Q: The target is a globin domain-containing protein from Chloroflexota: MNPQQIDLIQQTFALAVPDATRIAERFYEQLFALDPSLRVLFPADMSEQKEKLMTMLAFAVHGLSRPEQLLEPLRRLGERHSHYGVQPQHYATVGDALLRTLAQHFGAAFTAEVREAWCVAYTLLADTMQEATVAIQRRV

The starting design is a 90-residue minibinder: PSERIAREFIEDLADAYERYYDSPEFARKIFEAQRKLARKAGYPTEFADESAKKAGGNKLATFVYLLKFLDKYGLDFVSSDFYKFIFDRL

Where do they meet?

A: On a mostly helical patch of the target, where hydrophobic residues such as M56, F59, P73 and L74 lie among polar E51, H62, R66, Q69, R76 and R80. The binder faces it mainly with helices 4 and 5. All structures and outcomes here are computed predictions, untested by experiment. Each step edits the best design so far, the incumbent.

Q: Rank the binder edits D71L/Y83A against the start: which binds more strongly?

A: The start is predicted to be stronger and stays. On helix 4, D71 hydrogen-bonds to target H62 and forms a salt bridge with target R66; leucine merely rests against R66. On helix 5, alanine gives up Y83's hydrogen bonds and its packing against target F59, G63, Q69, L70 and P73. Either loss could be responsible.

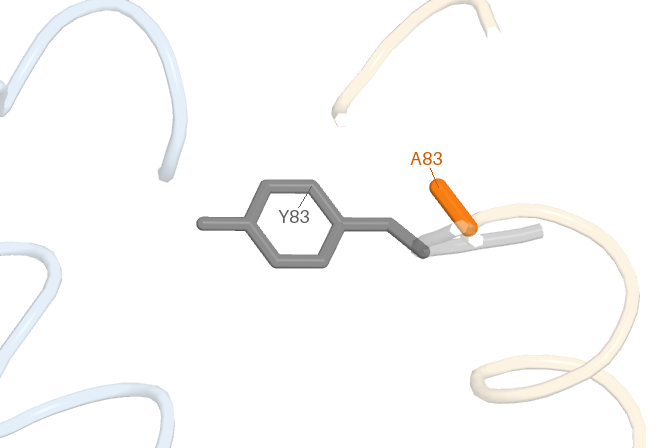
Y83A, with the old binder overlaid on the new pose: old side chain gray, new orange, and no target residue (blue in other close-ups) near enough to draw. The close-ups each come from a single predicted structure, whose polar contacts are dashed; only those that persist from model to model count as bonds in the text.

Q: Is K59R/D88E a gain or a loss for binding?

A: A predicted wash, so the incumbent stands. Arginine keeps K59's positive charge and its salt bridge from helix 4 to target E51. On helix 5, E88 loses D88's bridges to target R76 and R80, which suggests they contribute little.

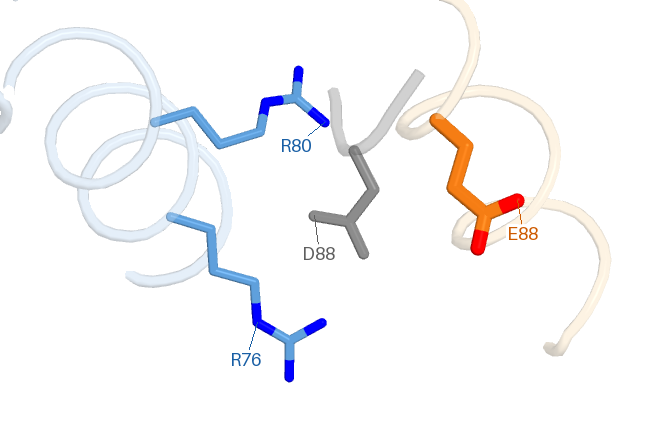
D88E beside target R76 and R80.

Q: What is the verdict on L67Y/D71Y: help, hindrance or neither?

A: A hindrance in the model. L67, on helix 4, lies against target F59 and H62. Both tyrosines reach toward target Q10 and A14, the pose shifts, and the salt bridges to target E51 and R66 disappear. Two bulky rings may not fit the original arrangement.

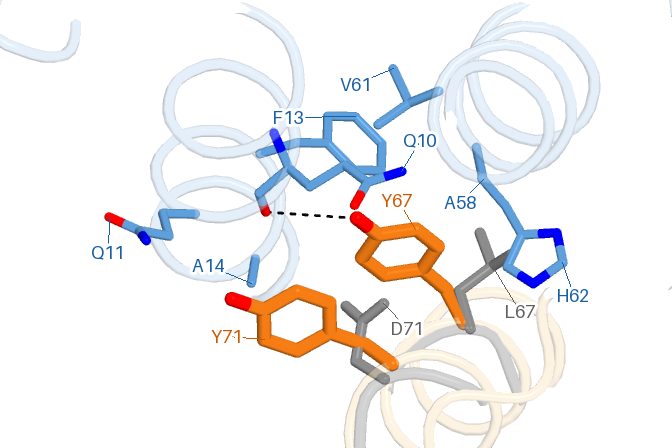
L67Y/D71Y, old binder overlaid on the new pose, with target residues including Q10, F13, A14 and H62.

Q: Can D76V/D88Q out-bind the incumbent?

A: No, it is predicted to tie. Binder D76 has a backbone hydrogen bond with target Q69, which valine only grazes. Neutral Q88 has no lasting contact, again suggesting that the bridges to target R76 and R80 are dispensable.

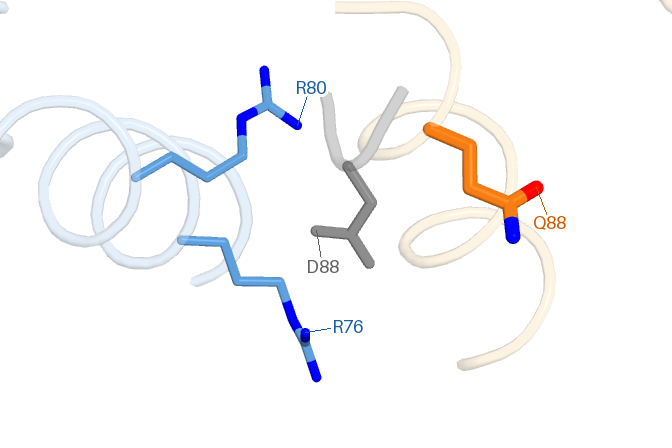
D88Q with target R76 and R80.

Q: True or false: Y21M/L67V strengthens binding.

A: False; predicted binding weakens. Methionine loses the hydrogen bond and packing that Y21, in a binder loop, makes with target E51. The shorter V67 reaches target H62 but no longer F59, and binder D71 loses its bridge to target R66.

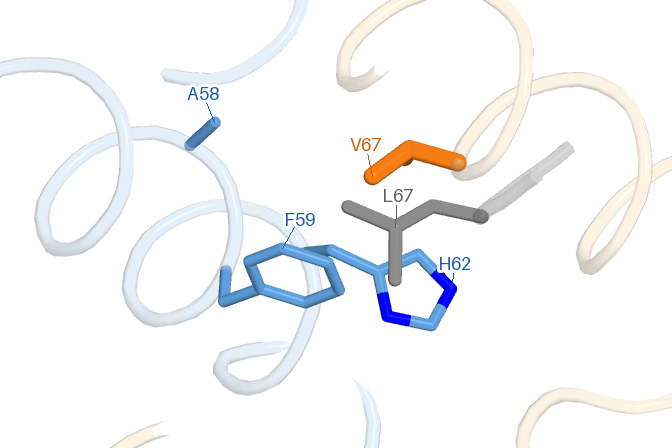
L67V near target A58, F59 and H62.

Q: Which ranks higher, K59H/L67V or the incumbent?

A: The incumbent is expected to bind more strongly. Histidine, shorter than lysine and mostly uncharged, drops the bridge to target E51. V67 touches both target F59 and H62 this time, but binder D71 again loses its bridge to target R66. The two edits' effects cannot be separated.

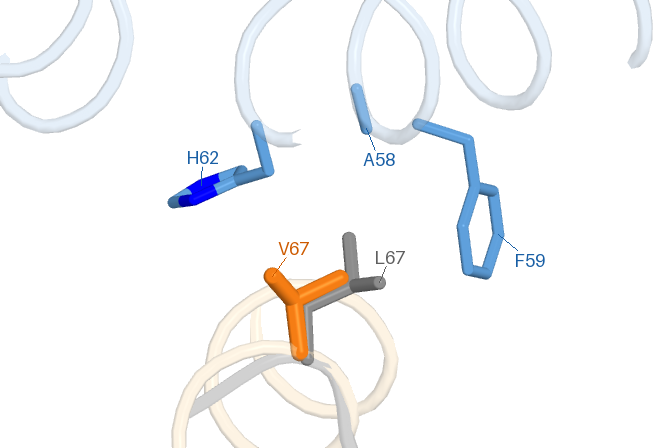
L67V alongside target A58, F59 and H62.

Q: Is S51A/S80A a gain or a loss?

A: A predicted gain, and it becomes the incumbent. On helix 5, A80 settles against target Q69, which serine only brushed, and binder K84 gains contact with target P73. Binder position 51, on helix 3, has no stable target contact either way. Alanine favors helices more than serine does, so either edit may also steady the fold.

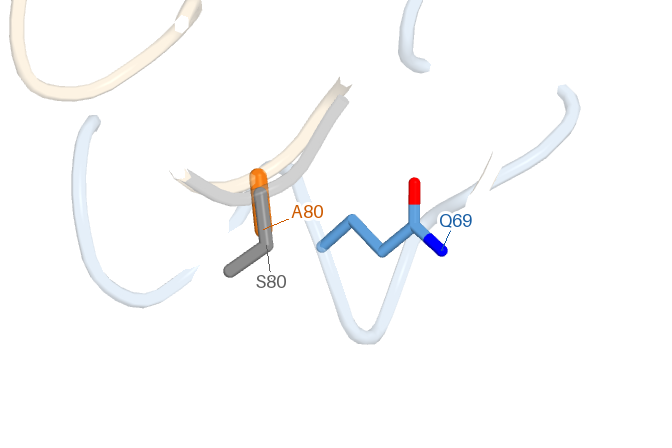
S80A next to target Q69.

Q: Does F82Y/Y83T help, hinder or do neither?

A: It helps greatly in the prediction, and both helix 5 edits carry forward. Y82 lies against target F59 as phenylalanine did. T83 gives up tyrosine's broad packing and hydrogen bonds, only skimming target F59 and L70, while binder F87 picks up target A60. The contacts do not explain so large a gain; perhaps less bulk at 83 lets the helix seat better.

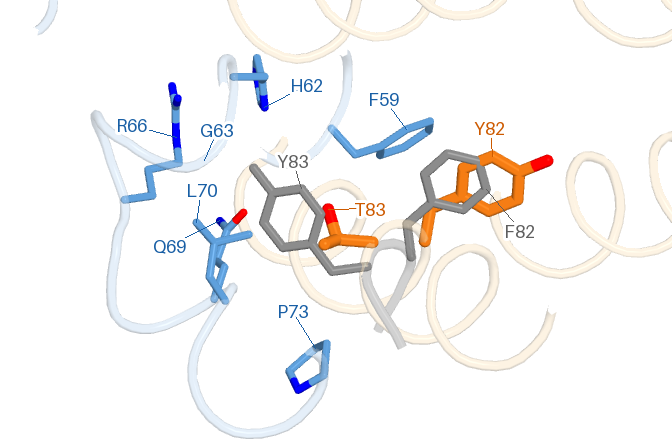
F82Y/Y83T among target F59, H62, G63, R66, Q69, L70 and P73.

Q: Can S79G/D88E beat this new incumbent?

A: No, the model has them level, so neither edit is kept. Glycine removes the hydrogen bond from S79, on helix 5, to target Q69, apparently at little cost. E88 preserves the negative charge and the bridge to target R76.

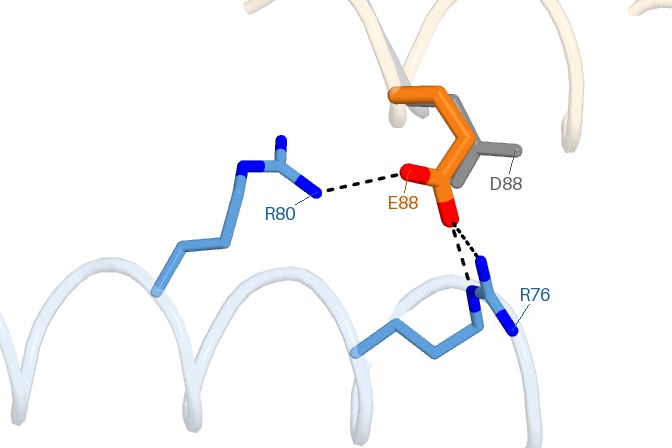
D88E near target R76 and R80.

Q: True or false: D71E/L90W improves binding.

A: False; computed binding is far weaker. E71 keeps the charge but loses the hydrogen bond to target H62 and the bridge to R66, so length may matter. At the binder's tail, tryptophan keeps L90's contacts with target K52 and M56 but trades T55 for L77 and H81. Its bulk could also be a burden.

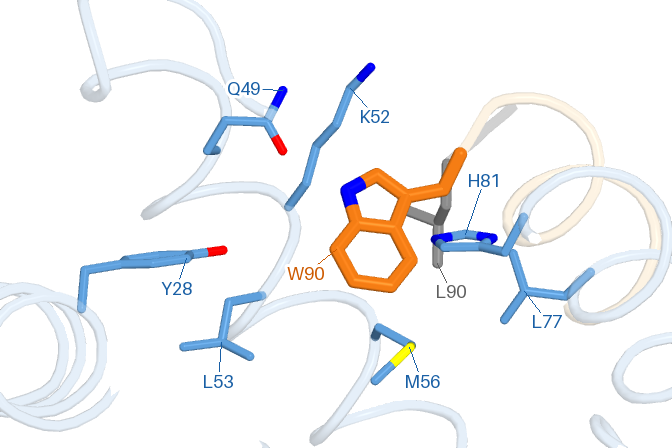
L90W amid target residues including K52, M56, L77 and H81.

Q: How does Y21F/I86P rank against the incumbent?

A: The incumbent is predicted to be much stronger. F21 still touches target E51 but lacks the hydroxyl for a hydrogen bond. P86 loses isoleucine's contact with target F59, the pose moves, and binder Y82 leaves that ring too. Proline has no backbone NH and plausibly distorts helix 5.

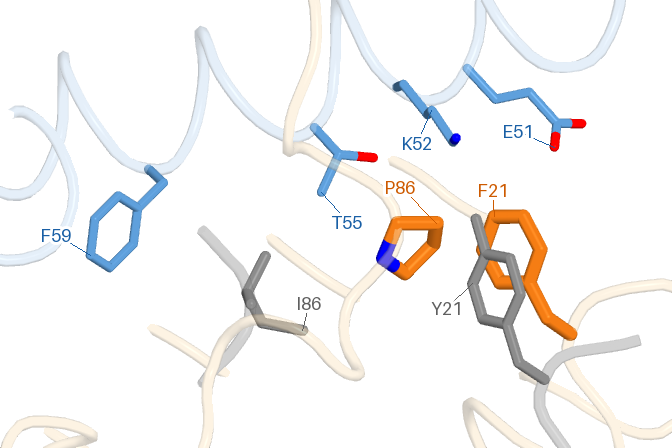
Y21F/I86P with target E51, K52, T55 and F59.

Q: Gain or loss for A80N/T83V?

A: Neither, by the prediction, and the incumbent stays. N80 rests on target Q69 as alanine did. Valine, about threonine's size but nonpolar, packs against target F59 and P73 with no net benefit for the pair.

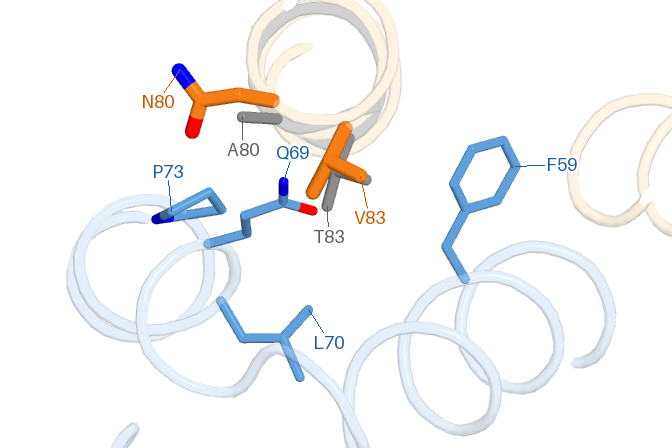
A80N/T83V beside target F59, Q69, L70 and P73.

Q: What is the verdict on L67F/F87N?

A: A large predicted hindrance. F87, on helix 5, covers target M56, F59, A60, P73 and L74; small, polar asparagine abandons that hydrophobic patch and lies against target R76. F67 keeps leucine's partners and adds target A58, though binder D71 loses its hydrogen bond to target H62. Removing the ring at 87 is a likely cause, but it is not isolated.

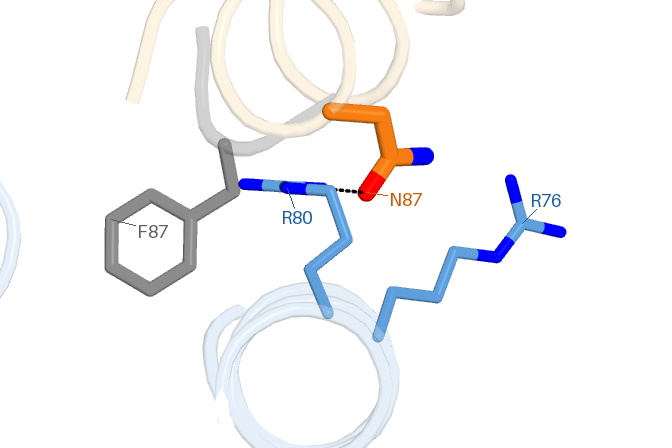
F87N, old binder overlaid on the new pose, with target R76 and R80.

Q: Can Y21N/L90I out-bind the incumbent?

A: No, it ties in the model and is not kept. N21 loses target E51, although binder K59 now packs against that glutamate. I90, still aliphatic, retains target K52 and M56 and the backbone hydrogen bond with R80, losing only T55.

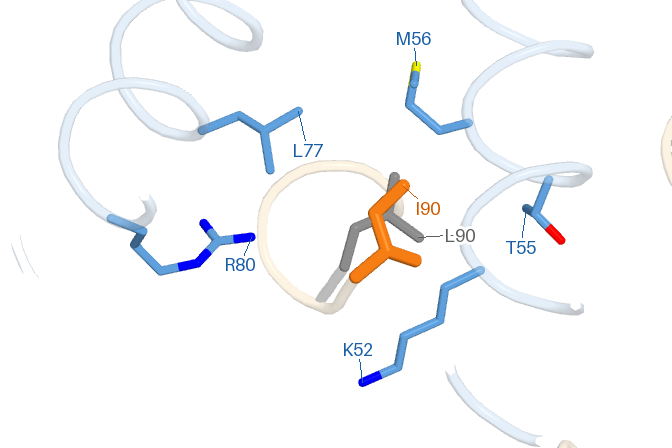
L90I with target K52, T55, M56, L77 and R80.

Q: True or false: A80L/D88L strengthens binding.

A: False; predicted binding falls sharply. Neither leucine holds a contact, so the packing against target Q69 and the bridge to R76 go. Binder Y82 and I86 also come off target F59. Since earlier steps tolerate losing the bridges at 88, leucine may fit poorly at 80, though a greasy residue at 88 could hurt too.

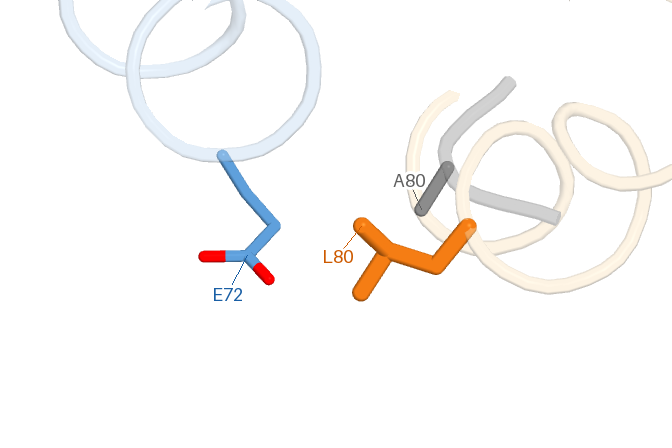
A80L, old binder overlaid on the new pose, near target E72.

Q: Which binds more strongly, Y21T/T83Y or the incumbent?

A: The incumbent, by a wide predicted margin. T21 loses target E51, and the restored Y83 touches only target P73, without its original hydrogen bonds. Y21N shed the same E51 contacts in a tie, so bulk at binder position 83 is the likelier problem.

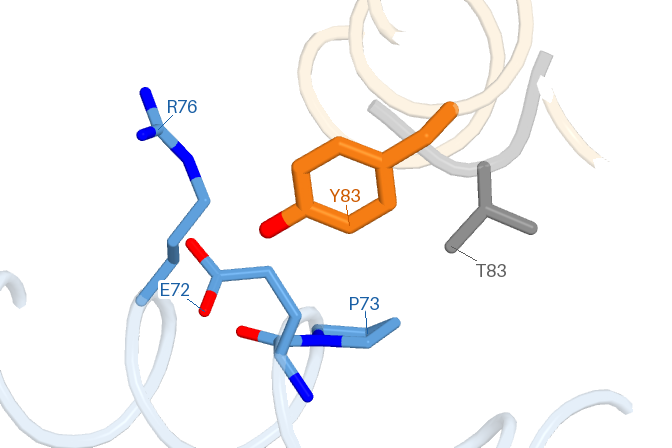
T83Y, old binder overlaid on the new pose, with target E72, P73 and R76.

Q: Is L67V/L90I a gain or a loss?

A: A large computed loss. V67 keeps target H62 but loses F59, and binder Y21 loses its hydrogen bond to target E51. I90 retains all of leucine's contacts and is tolerated in an earlier pair. That points toward valine, which has less reach than leucine and suits helices less well.

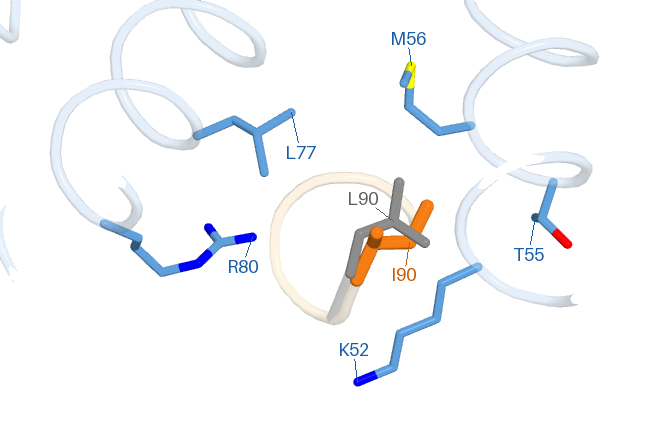
L90I beside target K52, T55, M56, L77 and R80.

Q: Which design is best overall?

A: The one carrying S51A/S80A/F82Y/Y83T, predicted to bind far better than the start, with a confidently modelled interface: PSERIAREFIEDLADAYERYYDSPEFARKIFEAQRKLARKAGYPTEFADEAAKKAGGNKLATFVYLLKFLDKYGLDFVSADYTKFIFDRL

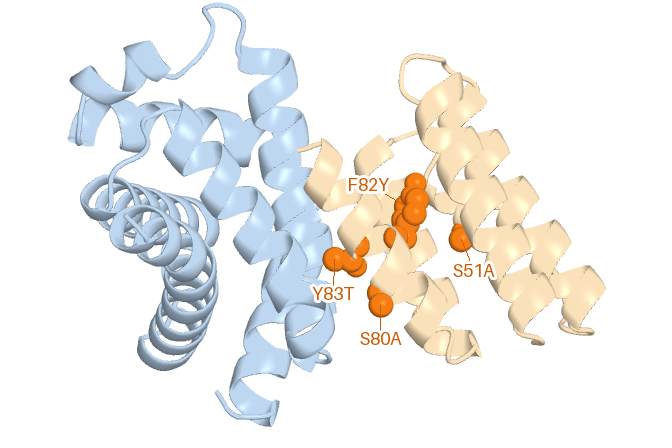
The whole final complex, target pale blue and binder pale orange, with side chains that differ from the start as orange spheres.

Q: What does this target want from a binder?

A: The predictions favor hydrophobic cover for target F59, supplied by binder F63, L67, Y82, I86 and F87, with the last ring spanning the neighboring nonpolar patch. Binder L60 covers target V17 and M54, and leucine or isoleucine at 90 meets target K52 and M56. Compact side chains look best at binder 80 (alanine or asparagine) and 83 (threonine or valine).

Among polar contacts, they favor a short acid at binder 71 for target H62 and R66, and lysine or arginine at binder 59 for target E51. The polar contacts of binder 21, 79 and 88 appear more negotiable.

Because the edits come in pairs, blame is inferred. Still, every step that replaces binder L67 or D71 fares worse, and the predictions also argue against proline at 86, a small polar residue at 87, tyrosine at 83, leucines at 80 and 88 together, and possibly tryptophan at 90.